Researcher: The target is a TraB family protein from Bacillales: MLNIKPTIFILGTDHFSGHDNGDMFQSEKQDMLSNRKQNEIKEVIACLKKFEPTKVALEYPQELQSDLNERYVSYLNKDYTLTINEFDQIGLRLAKECKHNQVYAVDWNKDQKDIPDMSKWKDTDLFKEVTKIGEDLLYATNTYKQNHSLKDFLLWLNQTPNILKNQEIYMKLALVGNENNPDGATWTAKYWYYRNMLIYKNLVNLIDNKEERIFVLYGFGHLHLLLQFLRESGIFDVKVASDYLS

The starting minibinder is: FLFFFLLFQLSAPLRDIVFDLIDKFKEAKKKGKGDIEPVFEKIEKLAKKYKSFSSFFSFLREYFRKQS

Structure prediction before any mutation:
Amino acid sequence: MLNIKPTIFILGTDHFSGHDNGDMFQSEKQDMLSNRKQNEIKEVIACLKKFEPTKVALEYPQELQSDLNERYVSYLNKDYTLTINEFDQIGLRLAKECKHNQVYAVDWNKDQKDIPDMSKWKDTDLFKEVTKIGEDLLYATNTYKQNHSLKDFLLWLNQTPNILKNQEIYMKLALVGNENNPDGATWTAKYWYYRNMLIYKNLVNLIDNKEERIFVLYGFGHLHLLLQFLRESGIFDVKVASDYLS
Amino acid sequence: FLFFFLLFQLSAPLRDIVFDLIDKFKEAKKKGKGDIEPVFEKIEKLAKKYKSFSSFFSFLREYFRKQS
Repeated sequence: MLNIKPTIFILGTDHFSGHDNGDMFQSEKQDMLSNRKQNEIKEVIACLKKFEPTKVALEYPQELQSDLNERYVSYLNKDYTLTINEFDQIGLRLAKECKHNQVYAVDWNKDQKDIPDMSKWKDTDLFKEVTKIGEDLLYATNTYKQNHSLKDFLLWLNQTPNILKNQEIYMKLALVGNENNPDGATWTAKYWYYRNMLIYKNLVNLIDNKEERIFVLYGFGHLHLLLQFLRESGIFDVKVASDYLS
Repeated sequence: FLFFFLLFQLSAPLRDIVFDLIDKFKEAKKKGKGDIEPVFEKIEKLAKKYKSFSSFFSFLREYFRKQS
């Protein structure tokens, strides 16, 4: 009895790139539409289907759940052409292959009062260090994606070294400011941690019974905190990319 | 870096909207300033539709104004 827990599988993705950094990012956008890349997406979905999800949860604001359901139903009825984004190409296709009637919006990202303005930090030494980390990670991510299948890329992206490297960005941002104005810590705690805690709450609220198997597709930057909260909760049996994409 | 970092924090549908608006803005800019008003009109319509994200649409309007 006590050994039955709902299962959750969280997979981080890179967000769309190719709009502002020159030819490498633009080439990757065009490549995502190619027949080759579409076959690679099918390969990924076949692997994810082995998880046997009962629910697919996406990085879509909860208040837009009706919009998400409308998009999904239109896709099922062939009235909507999937965009290139990963939530359409992986999330909706997986739900359709599993014959689900809906998909689930679990993101929380509403306006909050008194969140420090990060743009005021751009000239600080700490923010320049953050910029370097972010640019190196983006370059490594795009380079790996160009040289590997989508399946191998997603497996690689979701390994602990990459998750921790991305989290360093938020930990460095937390150091911005001083004793009287600890704006970095305020931004990180009051916006980033709070947002991810509410996403975690929304994921727990998807549980209708202990046999649930919830697949979560989310921006990679969320993975450290969401995994921490899911594992610390004691509520879920937690699965990761190495369980299904290896 | 700052603009992209903020984009990476967005929920999926808002990020898609921003990329669509960037494309439309680039096309309008090639045709001159008179053609950019439809982009700002679309931002206003989206702000009314997605009222929970008003701060984001205010940021986006200011960003495109600086680019025009």

Modeller: All structures, and every verdict on whether a mutation helps binding, are computed rather than measured.

Researcher: The first candidate carries P13T and I22M. Binder Pro13 rests against target Tyr60 and Pro61, while binder Ile22 grazes target His19. What happens?

Modeller: It ranks worse, so the starting sequence remains the working design. The mutant cannot be placed reliably on the target, leaving no contacts to explain why.

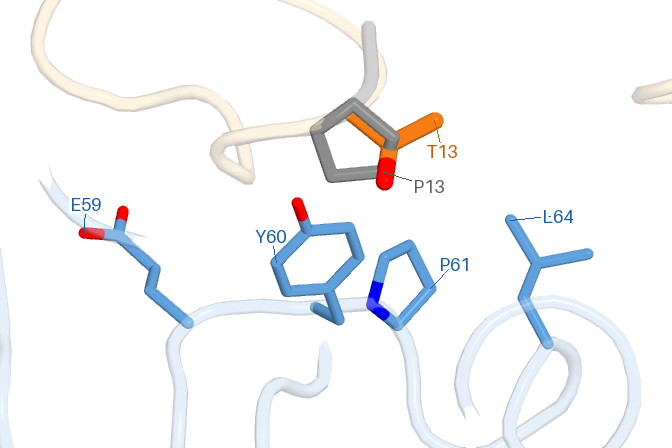
P13T near target Tyr60 and Pro61, with the old side chain gray, the new one orange and target residues blue. Only one of the repeated predictions is pictured each time, with dashes for its possible hydrogen bonds; a bond that most other predictions lack is treated as absent in the text.

Researcher: What about Q67K? This helix 4 glutamine has no lasting contact with the target.

Modeller: The ranking is about level, and the mutation is not kept. Lysine makes no steady contact either, which probably explains the indifference.

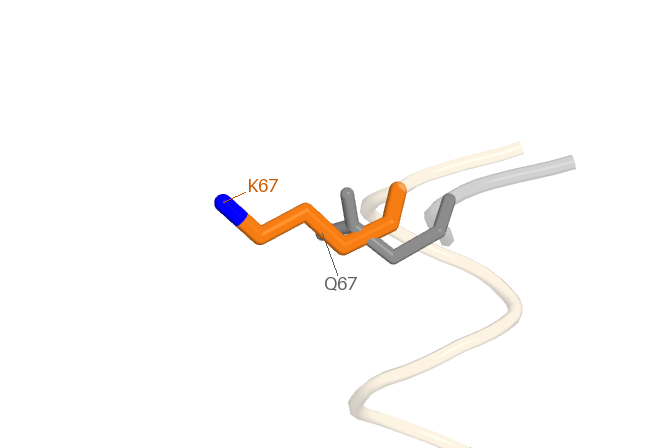
Q67K, with no target residue near enough to draw.

Researcher: Next come F4V, D23E and Y50I. On the target, the phenylalanine touches Asp20, the aspartate bonds with His19 and Lys29, and the tyrosine meets Leu64.

Modeller: The set is predicted to be tolerated, with no gain, and is left behind. Valine meets target His19, glutamate only brushes Gln26, and isoleucine lies against Pro61 and Leu64. A new salt bridge from binder Lys49 to target Asp67 may help offset the lost bonds.

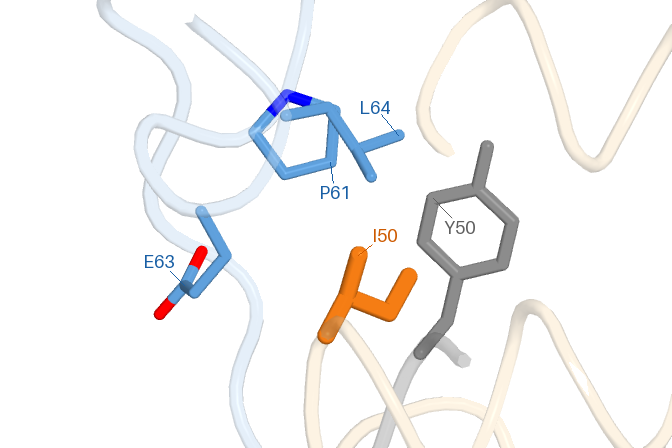
Y50I beside target Pro61 and Leu64, with the old binder overlaid on the new pose.

Researcher: And Y63K, replacing a helix 4 tyrosine with no steady target partner?

Modeller: That ranks better and becomes the working design. Lysine lies against target Phe25, and binder Phe4 picks up target Gly22 and Met24. A long, positively tipped side chain suits an aromatic ring, which may account for the gain.

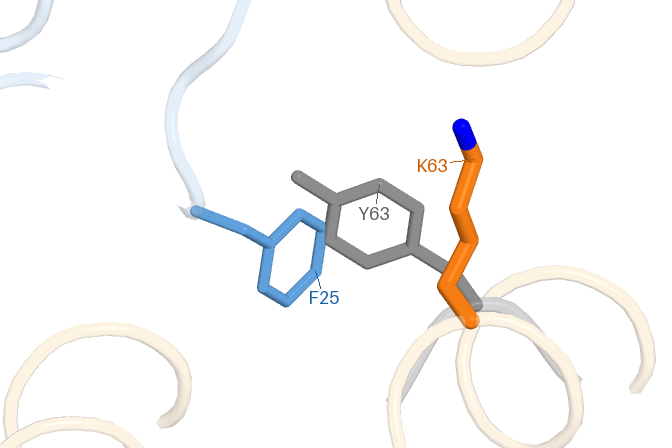
Y63K beside target Phe25, with the old binder overlaid on the new pose.

Researcher: Binder Phe1 sits against target Thr131, Gly134 and Ile169. How does F1L fare?

Modeller: The modelled interaction gets weaker, so phenylalanine stays. Leucine touches target Thr131 and Glu135 but misses Gly134 and Ile169. A flat ring probably covers the helix surface at the glycine better.

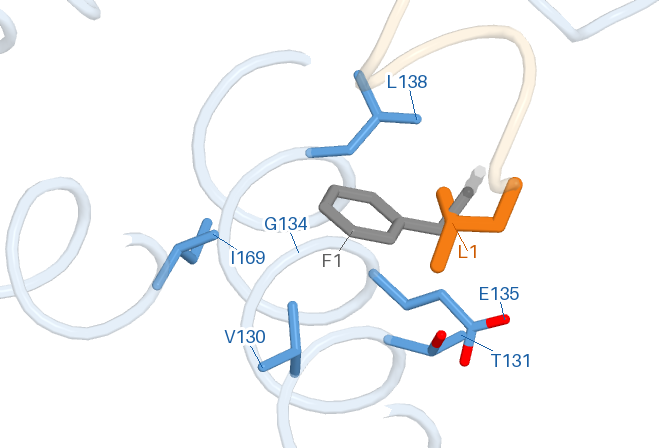
F1L among target Thr131, Gly134, Glu135 and Ile169.

Researcher: Take L2N, F8M and D16Y together. The leucine contacts target Met118 and Phe127, the phenylalanine His15, and the aspartate hydrogen-bonds to Asn85.

Modeller: This candidate ranks lower and is dropped. The binder shifts: asparagine meets target Thr131, methionine makes only glancing contacts, and tyrosine bonds to target Glu86. Binder Phe1 also loses its packing. Removing leucine from a greasy patch plausibly hurts, though no mutation is isolated.

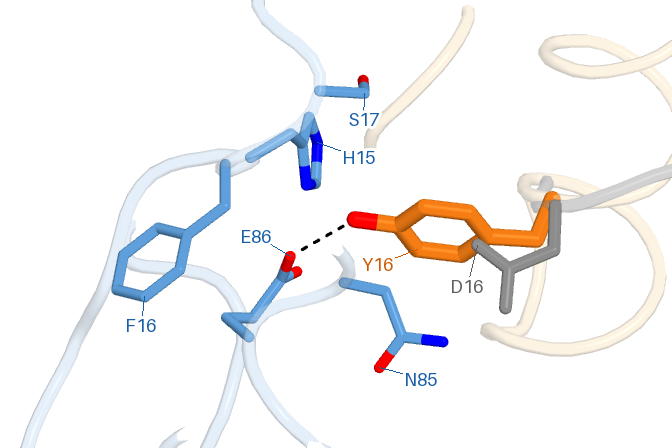
D16Y near target Ser17, Asn85 and Glu86.

Researcher: What of D16E with S52R? The aspartate bonds to target Asn85, and the loop serine to target Asp111 and the Gln112 backbone.

Modeller: They bring a predicted gain, and both enter the working design. Glutamate hardly reaches Asn85, while arginine forms a salt bridge with Asp111 and hydrogen-bonds to the target backbone at Asn109 and Lys110. That charge pairing could be the reason, but the mutations come together.

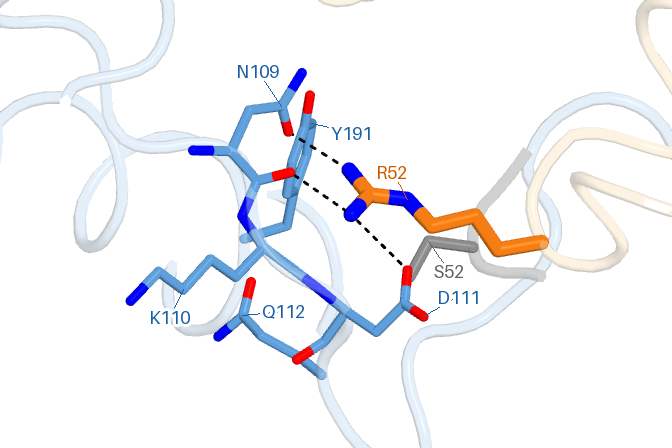
S52R beside target Asn109, Lys110 and Asp111.

Researcher: Now F4Y, F5L and S11T. Binder Phe4 touches target Asn21 and Leu138, binder Phe5 nestles among target residues including Met118, Leu173 and Trp187, and the serine skims target Pro61, Asp107 and Asn109.

Modeller: The combination ranks higher and is carried forward. On the target, tyrosine keeps Leu138, leucine settles against Met118 and Phe127, and threonine sits more snugly on Pro61 and Asn109. Binder Leu2 regains target Met118, so helix 1 may seat better overall despite losing the ring at position 5.

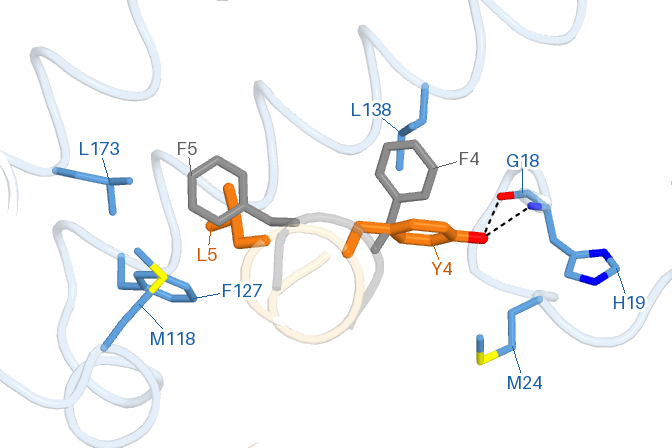
F5L and F4Y with target Met118, Phe127 and Leu138.

Researcher: How about L7W and F19D? The leucine has no steady partner, and the phenylalanine leans on target Ser17.

Modeller: The modelled interaction gets stronger, and the working design takes both. Tryptophan covers target His15, His19 and Asp20, while aspartate hydrogen-bonds to His15, Ser17 and His19. This polar patch seems to welcome a broad ring alongside a hydrogen-bond acceptor.

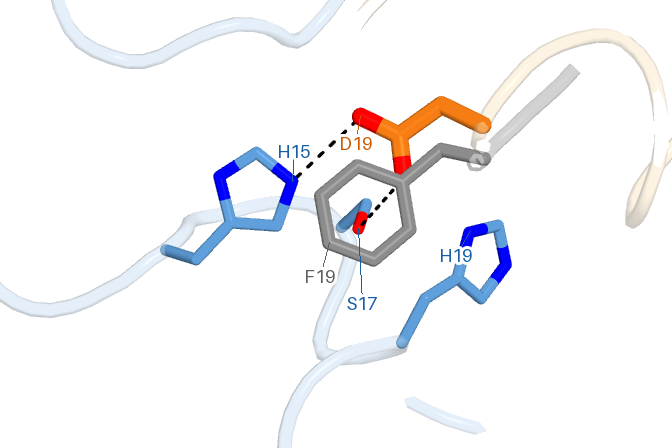
F19D with target His15, Ser17 and His19.

Researcher: Consider W7S, F8T and R52L. The tryptophan covers that patch, the phenylalanine touches target Asp20, and the arginine engages target Asn109 and Asp111.

Modeller: The predicted loss is large, and none is kept. Serine scarcely reaches Asp20, threonine retains only a backbone bond to target Arg195, and leucine touches Asp111 without bonding to Asn109. Losing aromatic packing and hydrogen bonds together probably compounds the cost.

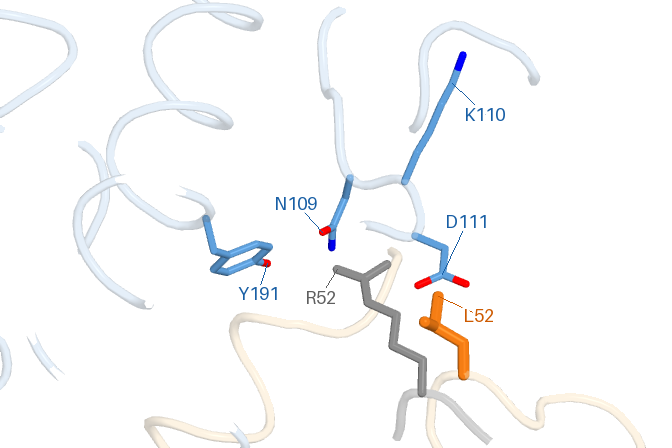
R52L near target Asn109 and Asp111.

Researcher: And D19A with I22M? The aspartate bonds to target His15, Ser17 and His19, and the isoleucine now contacts target His19 and Met24.

Modeller: The pair ranks worse and is discarded. Alanine merely grazes target Lys29, and methionine moves to target Asn21 and Gly22. Alanine's methyl cannot replace the carboxylate's hydrogen bonds, a likely cost, though methionine may contribute.

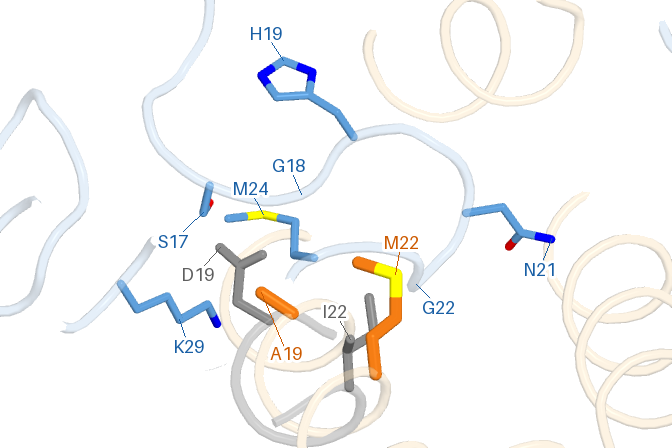
I22M and D19A near target Ser17, His19, Asn21 and Gly22.

Researcher: What do W7S, F8Y and Q9F do? Both old rings touch target Asp20, the tryptophan also covers the histidines, and the glutamine lies against target Trp187 and Tyr191.

Modeller: They are predicted to be damaging, so the working design stands. Serine bonds to Asp20, tyrosine reaches target Gly219 and Gly221, and phenylalanine adds target Met118 and Trp192. These additions may not repay the lost histidine packing.

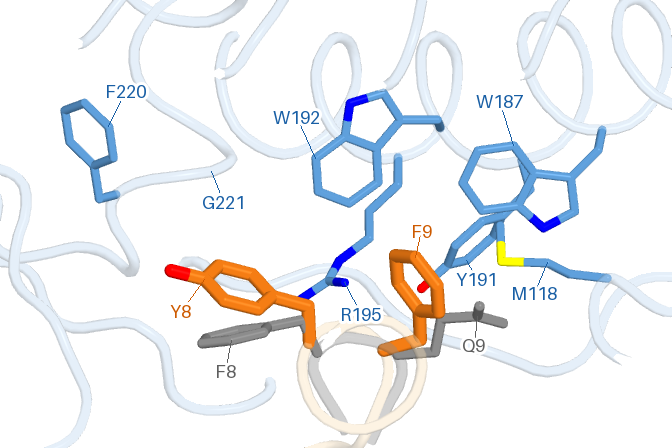
Q9F and F8Y among target Trp187, Tyr191, Trp192 and Gly221.

Researcher: Then W7R, A12I and S55T? The tryptophan has those same partners, the alanine touches target Tyr60, and the serine bonds to target Asp117 and Ser119.

Modeller: This ranks lower and is set aside. On the target, arginine bonds to Ser17 and keeps His19 and Asp20 but loses His15. Isoleucine trades Tyr60 for Glu59 and Phe87, and threonine loses the Ser119 bond. Any of these could be responsible.

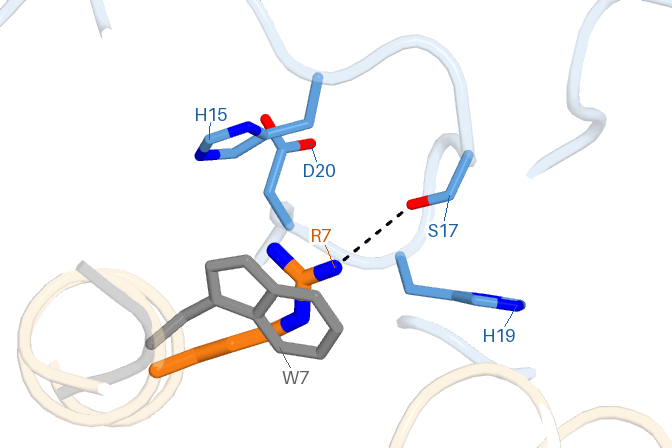
W7R with target His15, Ser17, His19 and Asp20.

Researcher: Suppose W7Y comes with E16Q. The tryptophan spans the histidine patch, and the glutamate now forms a salt bridge with target Arg71.

Modeller: The modelled interaction is about unchanged, and neither is adopted. Tyrosine contacts target His15 and Asp20, hydrogen-bonding to the former, while glutamine brushes target Thr83 and Asn85. Another aromatic apparently serves here, and the salt bridge looks dispensable.

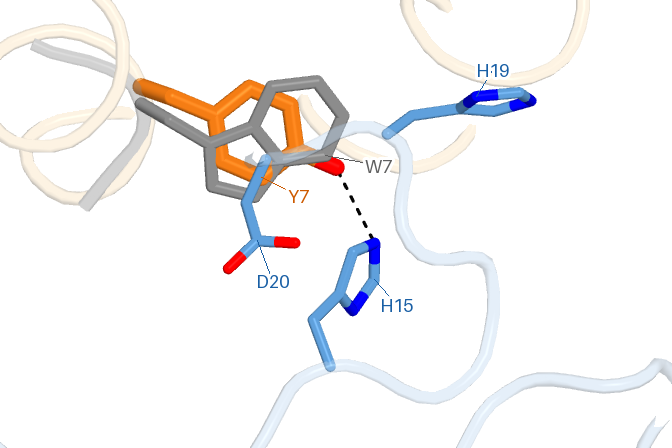
W7Y with target His15, His19 and Asp20.

Researcher: What follows from L2D, F3R and D19T? The leucine's target partners include Met118 and Phe127, the phenylalanine's are Asp20 and Met24, and the aspartate's are His15, Ser17 and His19.

Modeller: The candidate ranks far worse and is dropped. The binder shifts, the new aspartate keeps only target Phe127, arginine bonds to target His19, and threonine finds no steady partner. Charge in a hydrophobic patch and lost hydrogen bonds are both plausible causes.

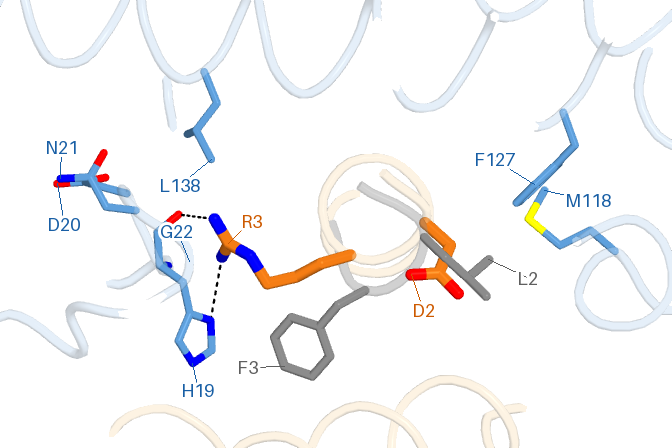
F3R and L2D near target His19, Asp20, Met118 and Phe127.

Researcher: And P13L alone, where the proline rests on target Tyr60 and Pro61?

Modeller: It gives a predicted loss, so proline stays. Leucine contacts target Leu64 instead. Proline's compact ring may fit best near the start of helix 2, consistent with the earlier threonine candidate.

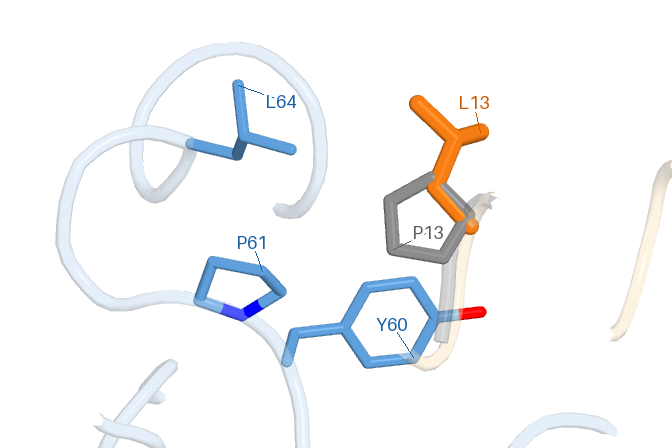
P13L beside target Tyr60, Pro61 and Leu64.

Researcher: How do F1H, L10Y and R15K fare? The phenylalanine covers the surface around target Gly134, the leucine's backbone bonds to target Asn109, and the arginine pairs with target Glu59 while lying near the like-charged Arg195.

Modeller: They are predicted to be severely damaging and are not kept. No reliable placement emerges, so contacts cannot explain the result.

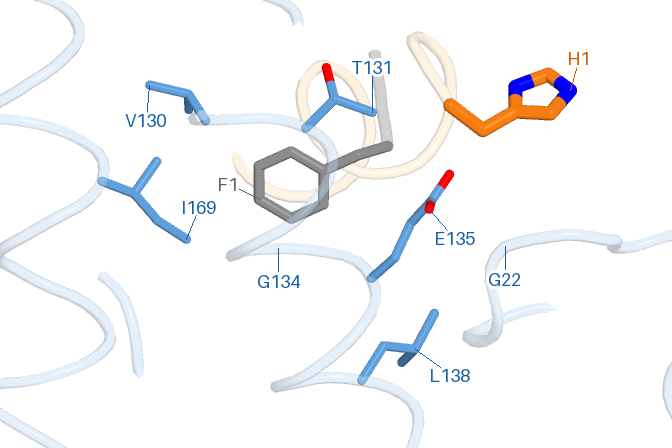
F1H near target Thr131, Gly134, Leu138 and Ile169.

Researcher: Which design is best overall?

Modeller: The working design with F4Y, F5L, L7W, S11T, D16E, F19D, S52R and Y63K ranks far better than the start and has a confidently predicted interface: FLFYLLWFQLTAPLREIVDDLIDKFKEAKKKGKGDIEPVFEKIEKLAKKYKRFSSFFSFLREKFRKQS

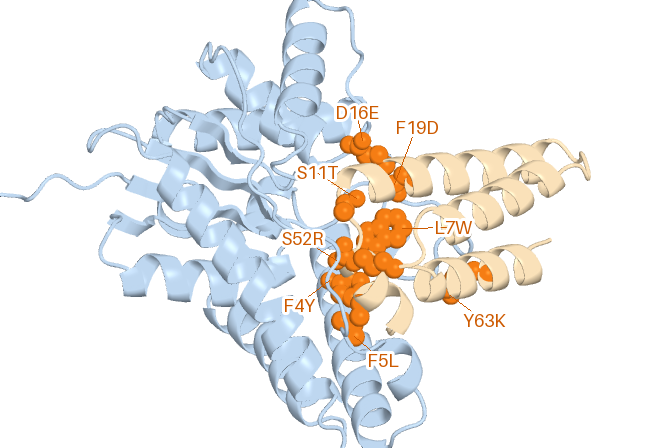
The final complex, with the target pale blue, the binder pale orange and side chains that differ from the start as orange spheres.

Researcher: What does this target want from a binder?

Modeller: The predictions favor a hydrophobic binder N-terminus, with Phe1 over target Gly134 and leucines at 2 and 5 against target Met118 and Phe127. Around target His15 and His19, they favor tryptophan or tyrosine at binder position 7 and aspartate at 19. They also favor proline at 13 against target Tyr60 and Pro61, arginine at 52 beside target Asn109 and Asp111, and lysine at 63, which ends up contacting target Gly22 and Met24.

They disfavor leucine at 1 or 13, polar residues at 2, serine or arginine at 7, and giving up the hydrogen bonds at 19 or 52. Only the preferences at 1, 13 and 63 rest on single mutations; the others are inferred from combinations.